The target is a DUF397 domain-containing protein from an unclassified Arthrobacter, and the sequence used here may be just one domain of it. The binding site combines a largely hydrophobic helical surface with more polar neighboring loops. The binder is a 124-residue nanobody, numbered sequentially along its chain rather than by an antibody scheme.

Target sequence: MIPKTVSELQYQIAQTRISPASYSIGEFGDDRSCIVQAPDGDWETFNGERGKKLDLRRWDDEGDACVFFVGTLWAQTMQLLHKDNL

Starting nanobody: QVQLVESGGGLVQPGGSLRLSCAASGFTVNNNNMGWFRQDPGKEREFVAALLAILGPTAYADSVKGRFTISRDNAKNTLYLQMNNPKPEDTAVYYCARIALDIGRDTDDLADYWGQGTQVTVSS

Co-folded model of the target and the binder:
Amino acid sequence: MIPKTVSELQYQIAQTRISPASYSIGEFGDDRSCIVQAPDGDWETFNGERGKKLDLRRWDDEGDACVFFVGTLWAQTMQLLHKDNL
Amino acid sequence: QVQLVESGGGLVQPGGSLRLSCAASGFTVNNNNMGWFRQDPGKEREFVAALLAILGPTAYADSVKGRFTISRDNAKNTLYLQMNNPKPEDTAVYYCARIALDIGRDTDDLADYWGQGTQVTVSS
């Protein structure tokens, strides 16, 4: 089941070999896909770059944020696979 | 200790079918990005098919799309590649791999573990 909470997301992703350098959950991280909760309770997804949030999206629903976040990880993987790297 | 063991390779006629298996130990196939790659002698390995972690989609190289199907059996911790309607250009050594891609990283390897490979030969 695709995780609908950050707690379940963290549990599932910790059991994968997806590189920890590819994501940040619960806090900002440079050069990776991020999902964090804003002070007002909304959820944010973005790519960190030099202290800035690129492609920032806000979500009032935690589950929608989680699904989008996992989708960014899938998309990154598929893009690299289709380049036929070693 | 991680181990990937491919089986099921061999000679197949065009228009036939063949199923490759990859038995995994030391980790759970279901929790990981898994893939099949292939290599001709003297060439780089090329992507064939992948199954992505966290209930992710399947992905296929354009050259095999519609003919090959990747799947897994979680009870057996085994990855499969069903090869339908194979062509002579599908002749290669096929490798099962655990994919360990890193965003924005320069890496020579898409995977942190590879099987030993199984030869598939499609008669012309």
């Amino acid at each position: 089941m695709i995780p609908k909470t950050v707690s379940e997301l963290q549990y599932q992703i910790a059991q994968t070999r997806i590189s920890p350098a590819s994501y940040s959950i619960g806090e900002f991280g440079d050069d990776r896909s991020c999902i964090v909760q804003a002070p007002d309770g909304d959820w944010e997804t973005f790519n960190g770059e030099r202290g800035k949030k690129l492609d920032l999206r806000r979500w009032d629903d935690e589950g929608d944020a989680c699904v989008f976040f996992v989708g960014t990880l899938w998309a990154q993987t598929m893009q690299l696979l289709h380049k036929d790297n070693l | 200790q991680v181990q990937l063991v491919e089986s099921g390779g061999g000679l197949v006629q065009p228009g036939g079918s063949l199923r490759l298996s990859c038995a995994a130990s030391g980790f759970t196939v279901n929790n990981n990005n898994m893939g099949w790659f292939r290599q001709d002698p003297g060439k780089e390995r090329e992507f064939v098919a992948a199954l992505l972690a966290i209930l992710g989609p399947t992905a296929y190289a354009d050259s095999v799309k519609g003919r090959f199907t990747i799947s897994r059996d979680n009870a057996k911790n085994t990855l499969y590649l069903q090869m339908n309607n194979p062509k002579p250009e599908d002749t290669a050594v096929y490798y099962c791999a655990r994919i360990a891609l890193d965003i924005g990283r320069d890496t020579d390897d898409l995977a942190d573990y590879w099987g030993q490979g199984t030869q598939v030969t499609v008669s012309s």

All structures and binding outcomes here are computational estimates, and none has been measured.

In the starting model, the nanobody's CDR2 loop lies against the target's N-terminus and helical residues including Trp74 and Met78. CDR3 reaches target Leu80 and Leu81 and forms a salt bridge from its Asp112 to target Arg17, while CDR1 touches target Gln15 and Arg17. Each variant makes one substitution in the nanobody and is compared with the parent sequence, the best design up to that point.

## Position 104: glycine to lysine

Gly104Lys, in CDR3, is predicted to stabilize the complex substantially. The glycine has no consistent contact with the target, whereas the lysine lies against target Asp31. A positive side chain plausibly suits this acidic spot, even with target Arg32 close by.

The change also reaches the other loops. Binder Asn33 now meets target Trp74, and binder Ile54 gains a backbone hydrogen bond with target Met1 and contact with Gln12, although binder Asn32 loses its hydrogen bond to the target's Arg17 backbone. Some of the benefit may come from this resettling. The variant becomes the parent sequence.

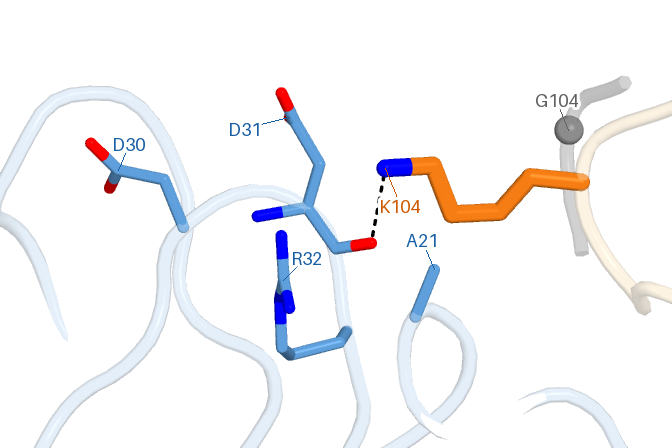
Gly104Lys near target Asp30, Asp31 and Arg32, with the old residue in gray, the new side chain in orange and target residues in blue. Only one of the repeated predictions is pictured each time, with dashes for its possible hydrogen bonds; some don't hold up in repeat predictions, and the text doesn't count them.

## Position 55: leucine to tryptophan

Leu55Trp, in CDR2, ranks far lower than the parent. The leucine rests on target Val67 and Val70. Tryptophan keeps Val70, reaches Ile2, Leu9 and Ile13, and hydrogen bonds to Gln12. However, binder Asn33 loses target Trp74, binder Pro57 loses Met78, and the backbone bond to Met1 disappears. The large ring seems to make its contacts at its neighbors' expense.

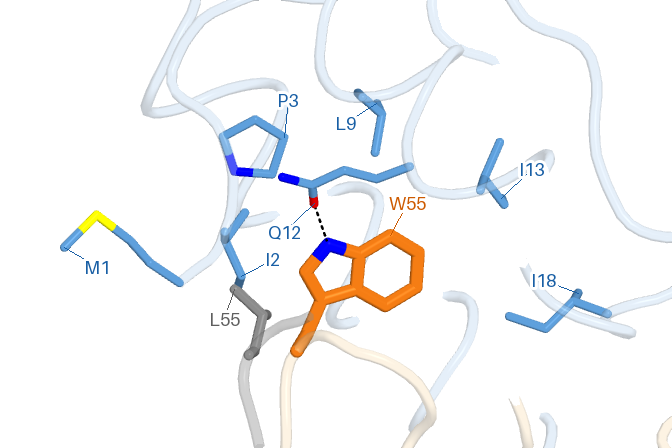
Leu55Trp among target Ile2, Leu9, Gln12 and Ile13.

## Position 111: alanine to leucine

Ala111Leu is predicted to destabilize the complex. Neither side chain makes lasting contact with the target from this CDR3 position, so the effect is probably indirect. Binder Phe37, Ile54 and Leu110 gain hydrophobic contacts, but binder Leu101 loses target Leu80, Asp102 loses its hydrogen bond to target Ser22, and Ile103 loses target Ile18. The added bulk may alter how the loop sits.

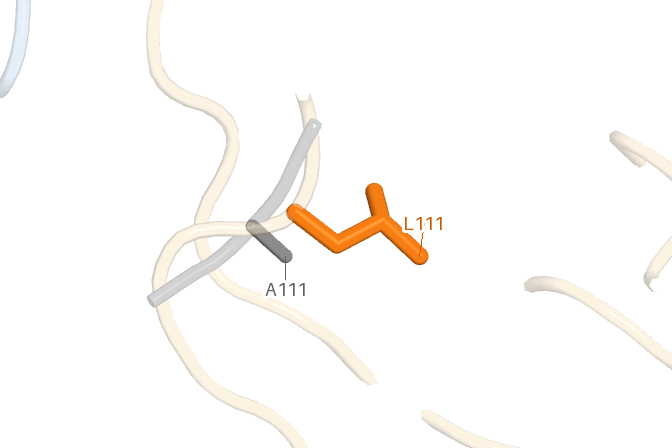
Ala111Leu, with no target residue near enough to be drawn.

## Position 54: isoleucine to arginine

With Ile54Arg, the design ranks much lower. The CDR2 isoleucine nestles among target Pro3, Gln12, Ile13, Thr16 and Val70, while its backbone bonds to Met1. Arginine touches only target Gln15, and the nanobody binds in a different predicted orientation. A long, charged side chain is probably a poor match for this mostly nonpolar pocket.

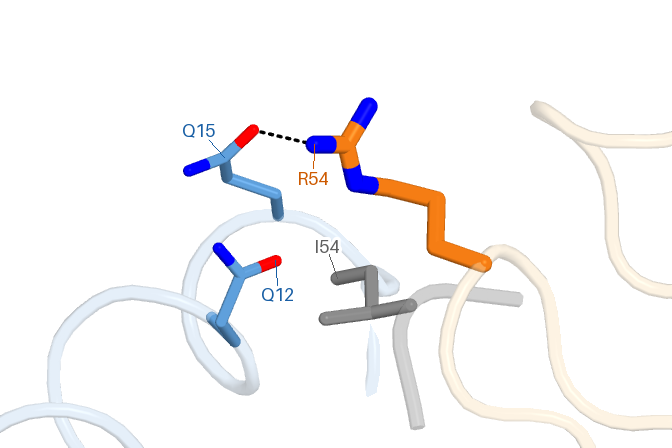
Ile54Arg near target Gln12 and Gln15, with the old binder overlaid on the new pose.

## Position 102: aspartate to serine

Asp102Ser, in CDR3, ranks lower. The aspartate sits against target Ser19 and hydrogen bonds to Ser22. Serine keeps that bond and trades Ser19 for Ile18, while the adjacent binder Ile103 loses target Ile18 and Leu73. The hydrogen bond alone is evidently not enough, and the negative charge may help position the loop.

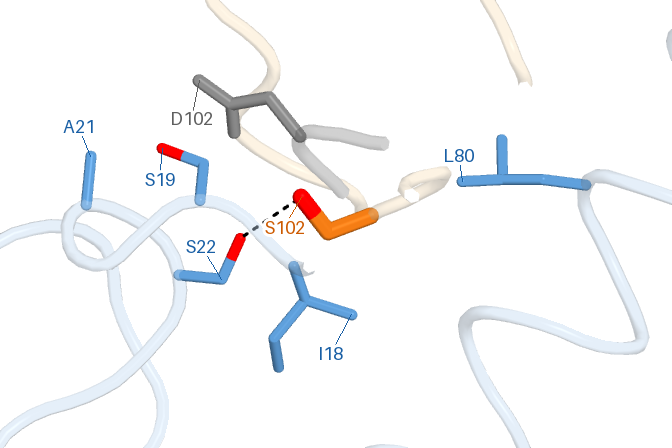
Asp102Ser beside target Ile18, Ser19 and Ser22.

## Position 100: alanine to asparagine

The model predicts a less stable complex for Ala100Asn. The CDR3 alanine fits against target Arg17, which the asparagine only grazes. Next door, binder Leu101 gains contact with target Leu81 but loses its backbone hydrogen bond with Ser19. A small side chain may be what lets the two backbones approach closely.

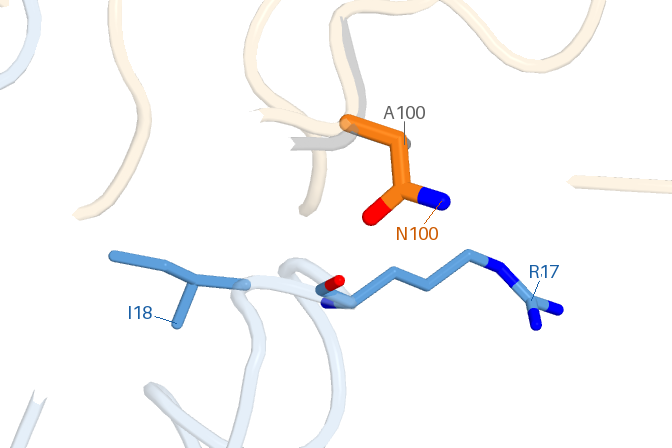
Ala100Asn next to target Arg17 and Ile18.

## Position 99: isoleucine to valine

Ile99Val is predicted to destabilize the complex strongly. Isoleucine reaches from CDR3 to target Leu81, and valine, one carbon smaller, hardly makes contact. Farther away, binder Asn33 loses target Trp74, and binder Ile54 loses Gln12 and its bond with Met1. This small hydrophobic contact may help seat the whole nanobody.

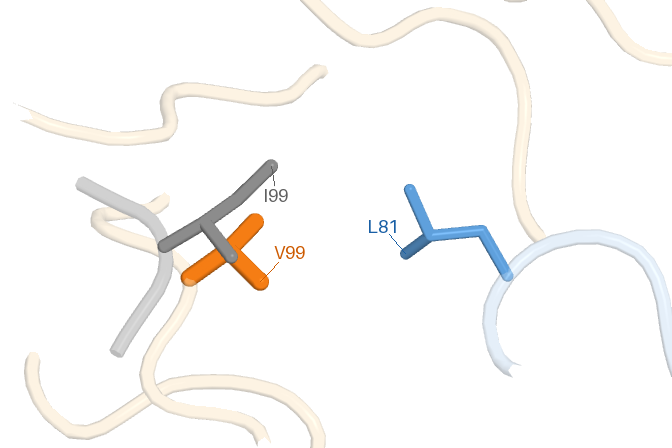
Ile99Val facing target Leu81.

## Position 102: aspartate to tyrosine

Asp102Tyr falls far below the parent in rank. Tyrosine still touches target Ser19 but makes no hydrogen bond to Ser22. Binder Ala100 also loses target Arg17, and binder Ile103 loses Leu80. Like serine, tyrosine removes the charge, and its bulk may further disturb this stretch of CDR3.

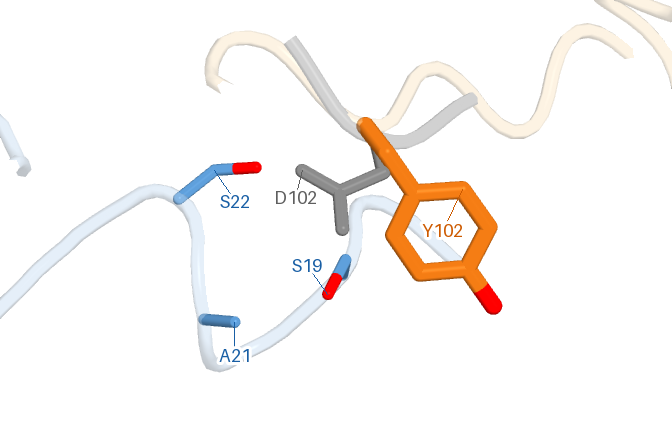
Asp102Tyr beside target Ser19, Ala21 and Ser22.

## Position 52: leucine to alanine

Leu52Ala ranks far lower. In the parent, this CDR2 leucine covers target Trp74 and Met78. With alanine, the model cannot place the nanobody reliably, so its contacts cannot be interpreted. A methyl group is probably too small to cover that hydrophobic patch.

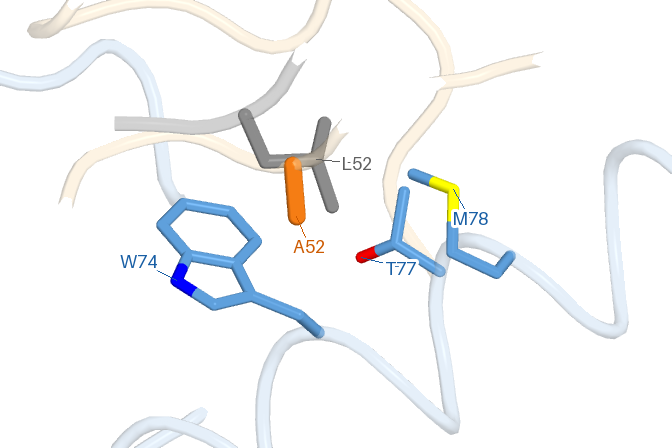
Leu52Ala with target Trp74, Thr77 and Met78.

## Position 52: leucine to valine

Leu52Val also brings a large predicted loss of stability. Valine keeps target Trp74 and Met78 and adds Thr77, but the nanobody shifts. Its framework residue Phe47 leaves target Leu81 and His82, and its Asn33 leaves Trp74. Together with the alanine result, this suggests that leucine's length lets it reach the helix while the rest of the interface stays in place.

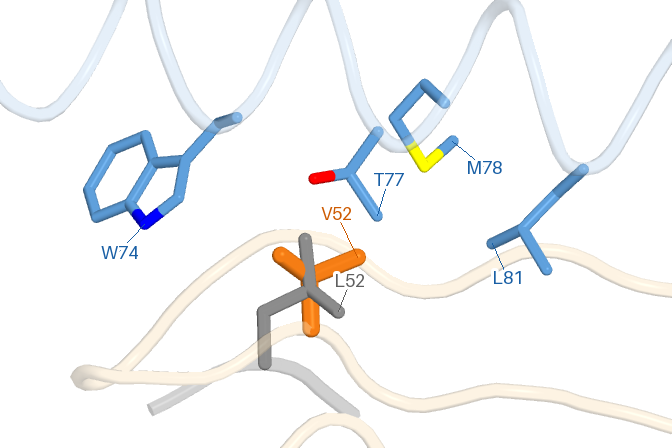
Leu52Val with target Trp74, Thr77, Met78 and Leu81.

## Position 32: asparagine to tryptophan

Asn32Trp, in CDR1, ranks well below the parent, by a large margin. The asparagine only brushes target Gln15, Thr16 and Arg17. Tryptophan presses against Thr16 and Arg17 and hydrogen bonds to the Gln15 backbone. Meanwhile, binder Arg98 and Ala100 lose target Arg17, and binder Leu101 loses its backbone bond with Ser19. The ring appears to compete with CDR3 for the same target loop.

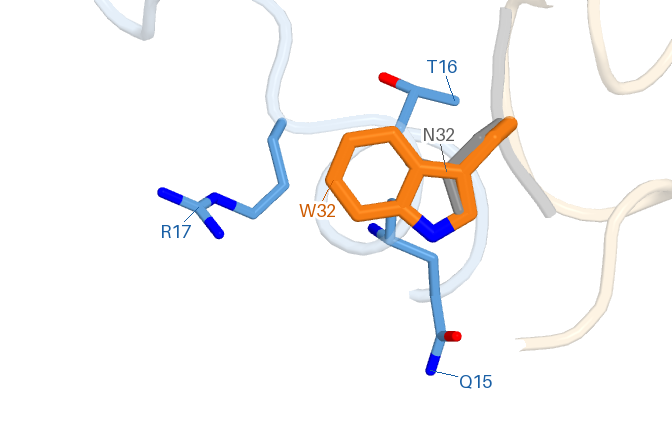
Asn32Trp against target Gln15, Thr16 and Arg17.

## Position 102: aspartate to glutamate

Asp102Glu leaves predicted stability about the same, and the parent is kept. Glutamate touches target Ser19 and Ala21 but lacks the hydrogen bond to Ser22. Binder Leu55 loses target Val67 and binder Ile103 loses Leu80, at little apparent cost.

Serine keeps the hydrogen bond and ranks lower, while glutamate gives it up and holds its rank. That points to negative charge as the useful feature, although no salt bridge with the target appears to explain why.

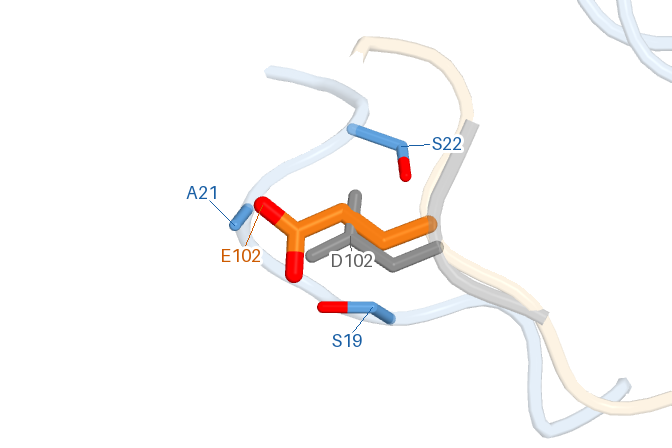
Asp102Glu beside target Ser19, Ala21 and Ser22.

## Position 101: leucine to arginine

Leu101Arg is predicted to be strongly destabilizing. The CDR3 leucine lies on target Leu80, and its backbone hydrogen bonds with that of Ser19. No dependable binding geometry emerges for arginine. One likely reason is that it puts a positive charge on a hydrophobic surface, close to the target's own Arg17.

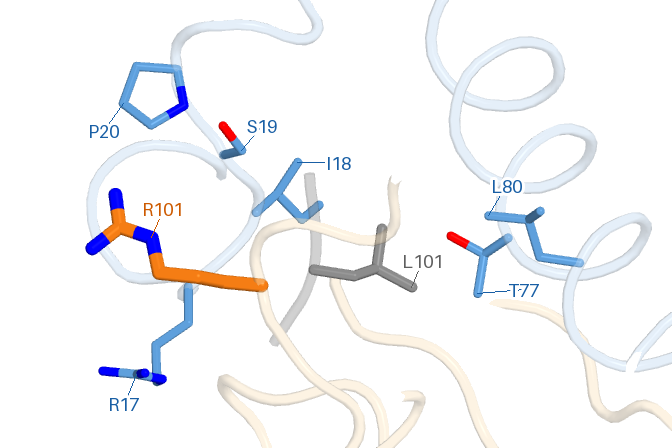
Leu101Arg among target Arg17, Ile18, Ser19 and Leu80.

## Position 57: proline to leucine

Pro57Leu, in CDR2, ranks higher. Both residues touch target Trp74 and Met78, and binder Ile54 loses its backbone bond with Met1, so the contacts alone do not explain the gain. Leucine may cover the same hydrophobic patch more fully, or removing proline may free the loop to settle. This variant, which also carries Lys104, becomes the parent sequence.

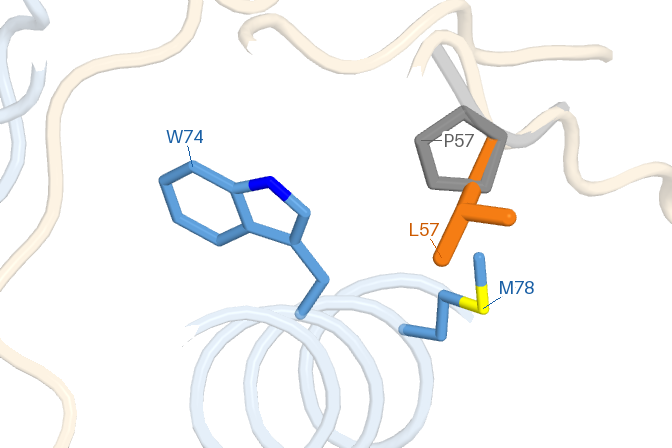
Pro57Leu against target Trp74 and Met78.

## Position 55: tryptophan alongside Leu57

Leu55Trp, made in the new parent, ranks lower. The leucine here touches only target Val70, while tryptophan adds Ile2, Leu9, Ile13, Ile18 and a hydrogen bond to Gln12. There are gains elsewhere too, including a bond from the binder's Thr58 backbone to target Trp74. But binder Ala53 loses its own bond to Trp74, Leu52 loses target Met78, and Ile54 loses target Pro3. As before, the ring seems to disrupt the rest of CDR2.

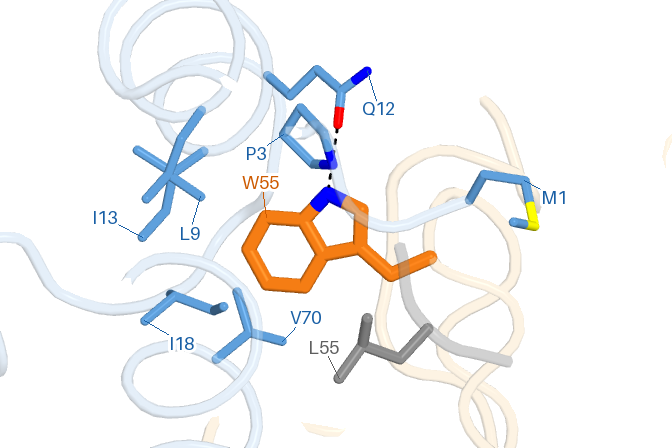
Leu55Trp among target Leu9, Gln12, Ile13, Ile18 and Val70.

## Position 55: leucine to histidine

Leu55His drops the design sharply in rank. The leucine's contact with target Val70 gives way to a complex too uncertain to interpret. A flat, polar ring may be poorly suited to these nonpolar surroundings.

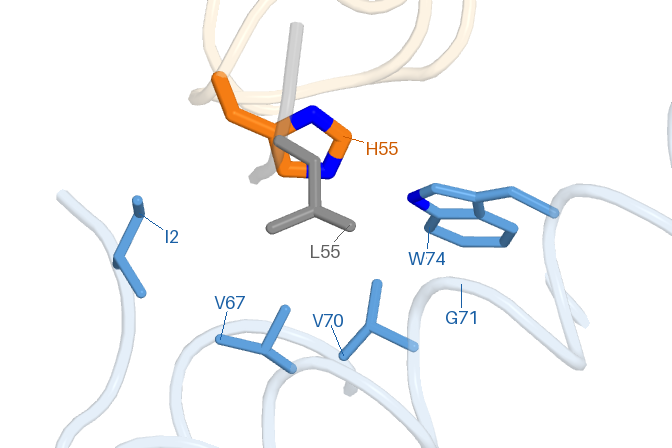
Leu55His near target Val67, Val70 and Trp74, with the variant overlaid on the earlier design's pose.

## Position 30: asparagine to tyrosine

Asn30Tyr, in CDR1, is predicted to destabilize the complex greatly. The asparagine has no persistent target contact, yet with tyrosine the nanobody's placement becomes uncertain. The contacts offer no explanation, though a change in loop shape is possible.

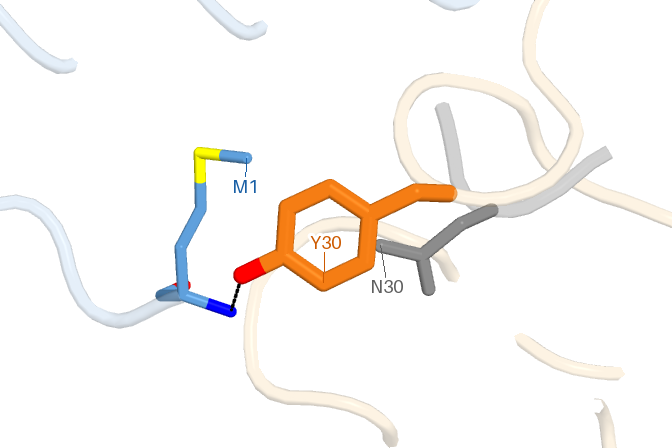
Asn30Tyr with target Met1.

## Position 55: leucine to isoleucine

Leu55Ile ranks far lower. Isoleucine keeps the leucine's contact with target Val70 and adds Trp74. Over in CDR3, however, binder Ala100 loses target Arg17, and binder Leu101 loses Ile18 and its backbone bond with Ser19. Since the two isomers are alike in size and hydrophobicity, shape probably matters here, which also fits the results for both rings.

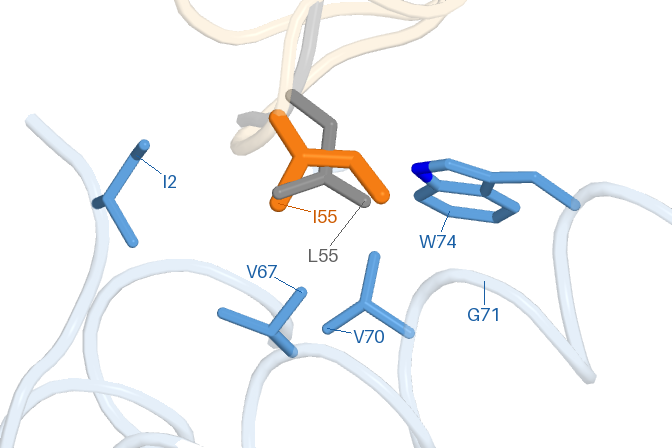
Leu55Ile near target Val67, Val70 and Trp74.

## What this target wants from a binder

The best design carries Gly104Lys and Pro57Leu. It ranks far higher than the starting nanobody, and its interface is predicted with confidence.

Final nanobody: QVQLVESGGGLVQPGGSLRLSCAASGFTVNNNNMGWFRQDPGKEREFVAALLAILGLTAYADSVKGRFTISRDNAKNTLYLQMNNPKPEDTAVYYCARIALDIKRDTDDLADYWGQGTQVTVSS

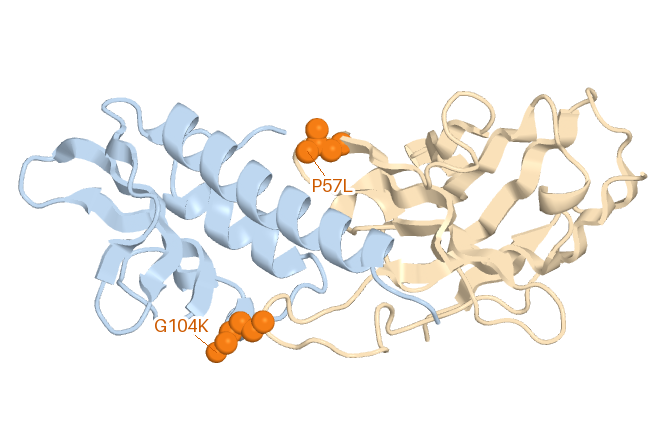
The whole final complex, with the target in pale blue, the nanobody in pale orange and the side chains of Leu57 and Lys104 as orange spheres.

The predictions favor aliphatic side chains of the right length and shape across the target's helices. In CDR2, that means Leu52 and Leu57 on target Trp74 and Met78, Ile54 in the pocket around target Pro3, Ile13 and Val70, and Leu55 on Val70. In CDR3, it means Ile99 on target Leu81 and Leu101 on Leu80. Binder Phe47 and Ile103 extend this surface, and Asp112 keeps its salt bridge with target Arg17, though none of these was varied.

Along the polar edge, the predictions favor a small residue at binder position 100, which appears to let the Leu101 backbone pair with the target's Arg17 to Ser19 loop. They also favor an acidic residue at 102 and a lysine at 104, beside target Asp31.

They disfavor shortening binder residues 52 or 99, putting arginine at 54 or 101, and adding bulk at 30, 32, 55 or 111. Several lower-ranking variants gain contacts at the substituted position while losing them elsewhere, so a substitution here is best judged by what it does to the whole modelled interface.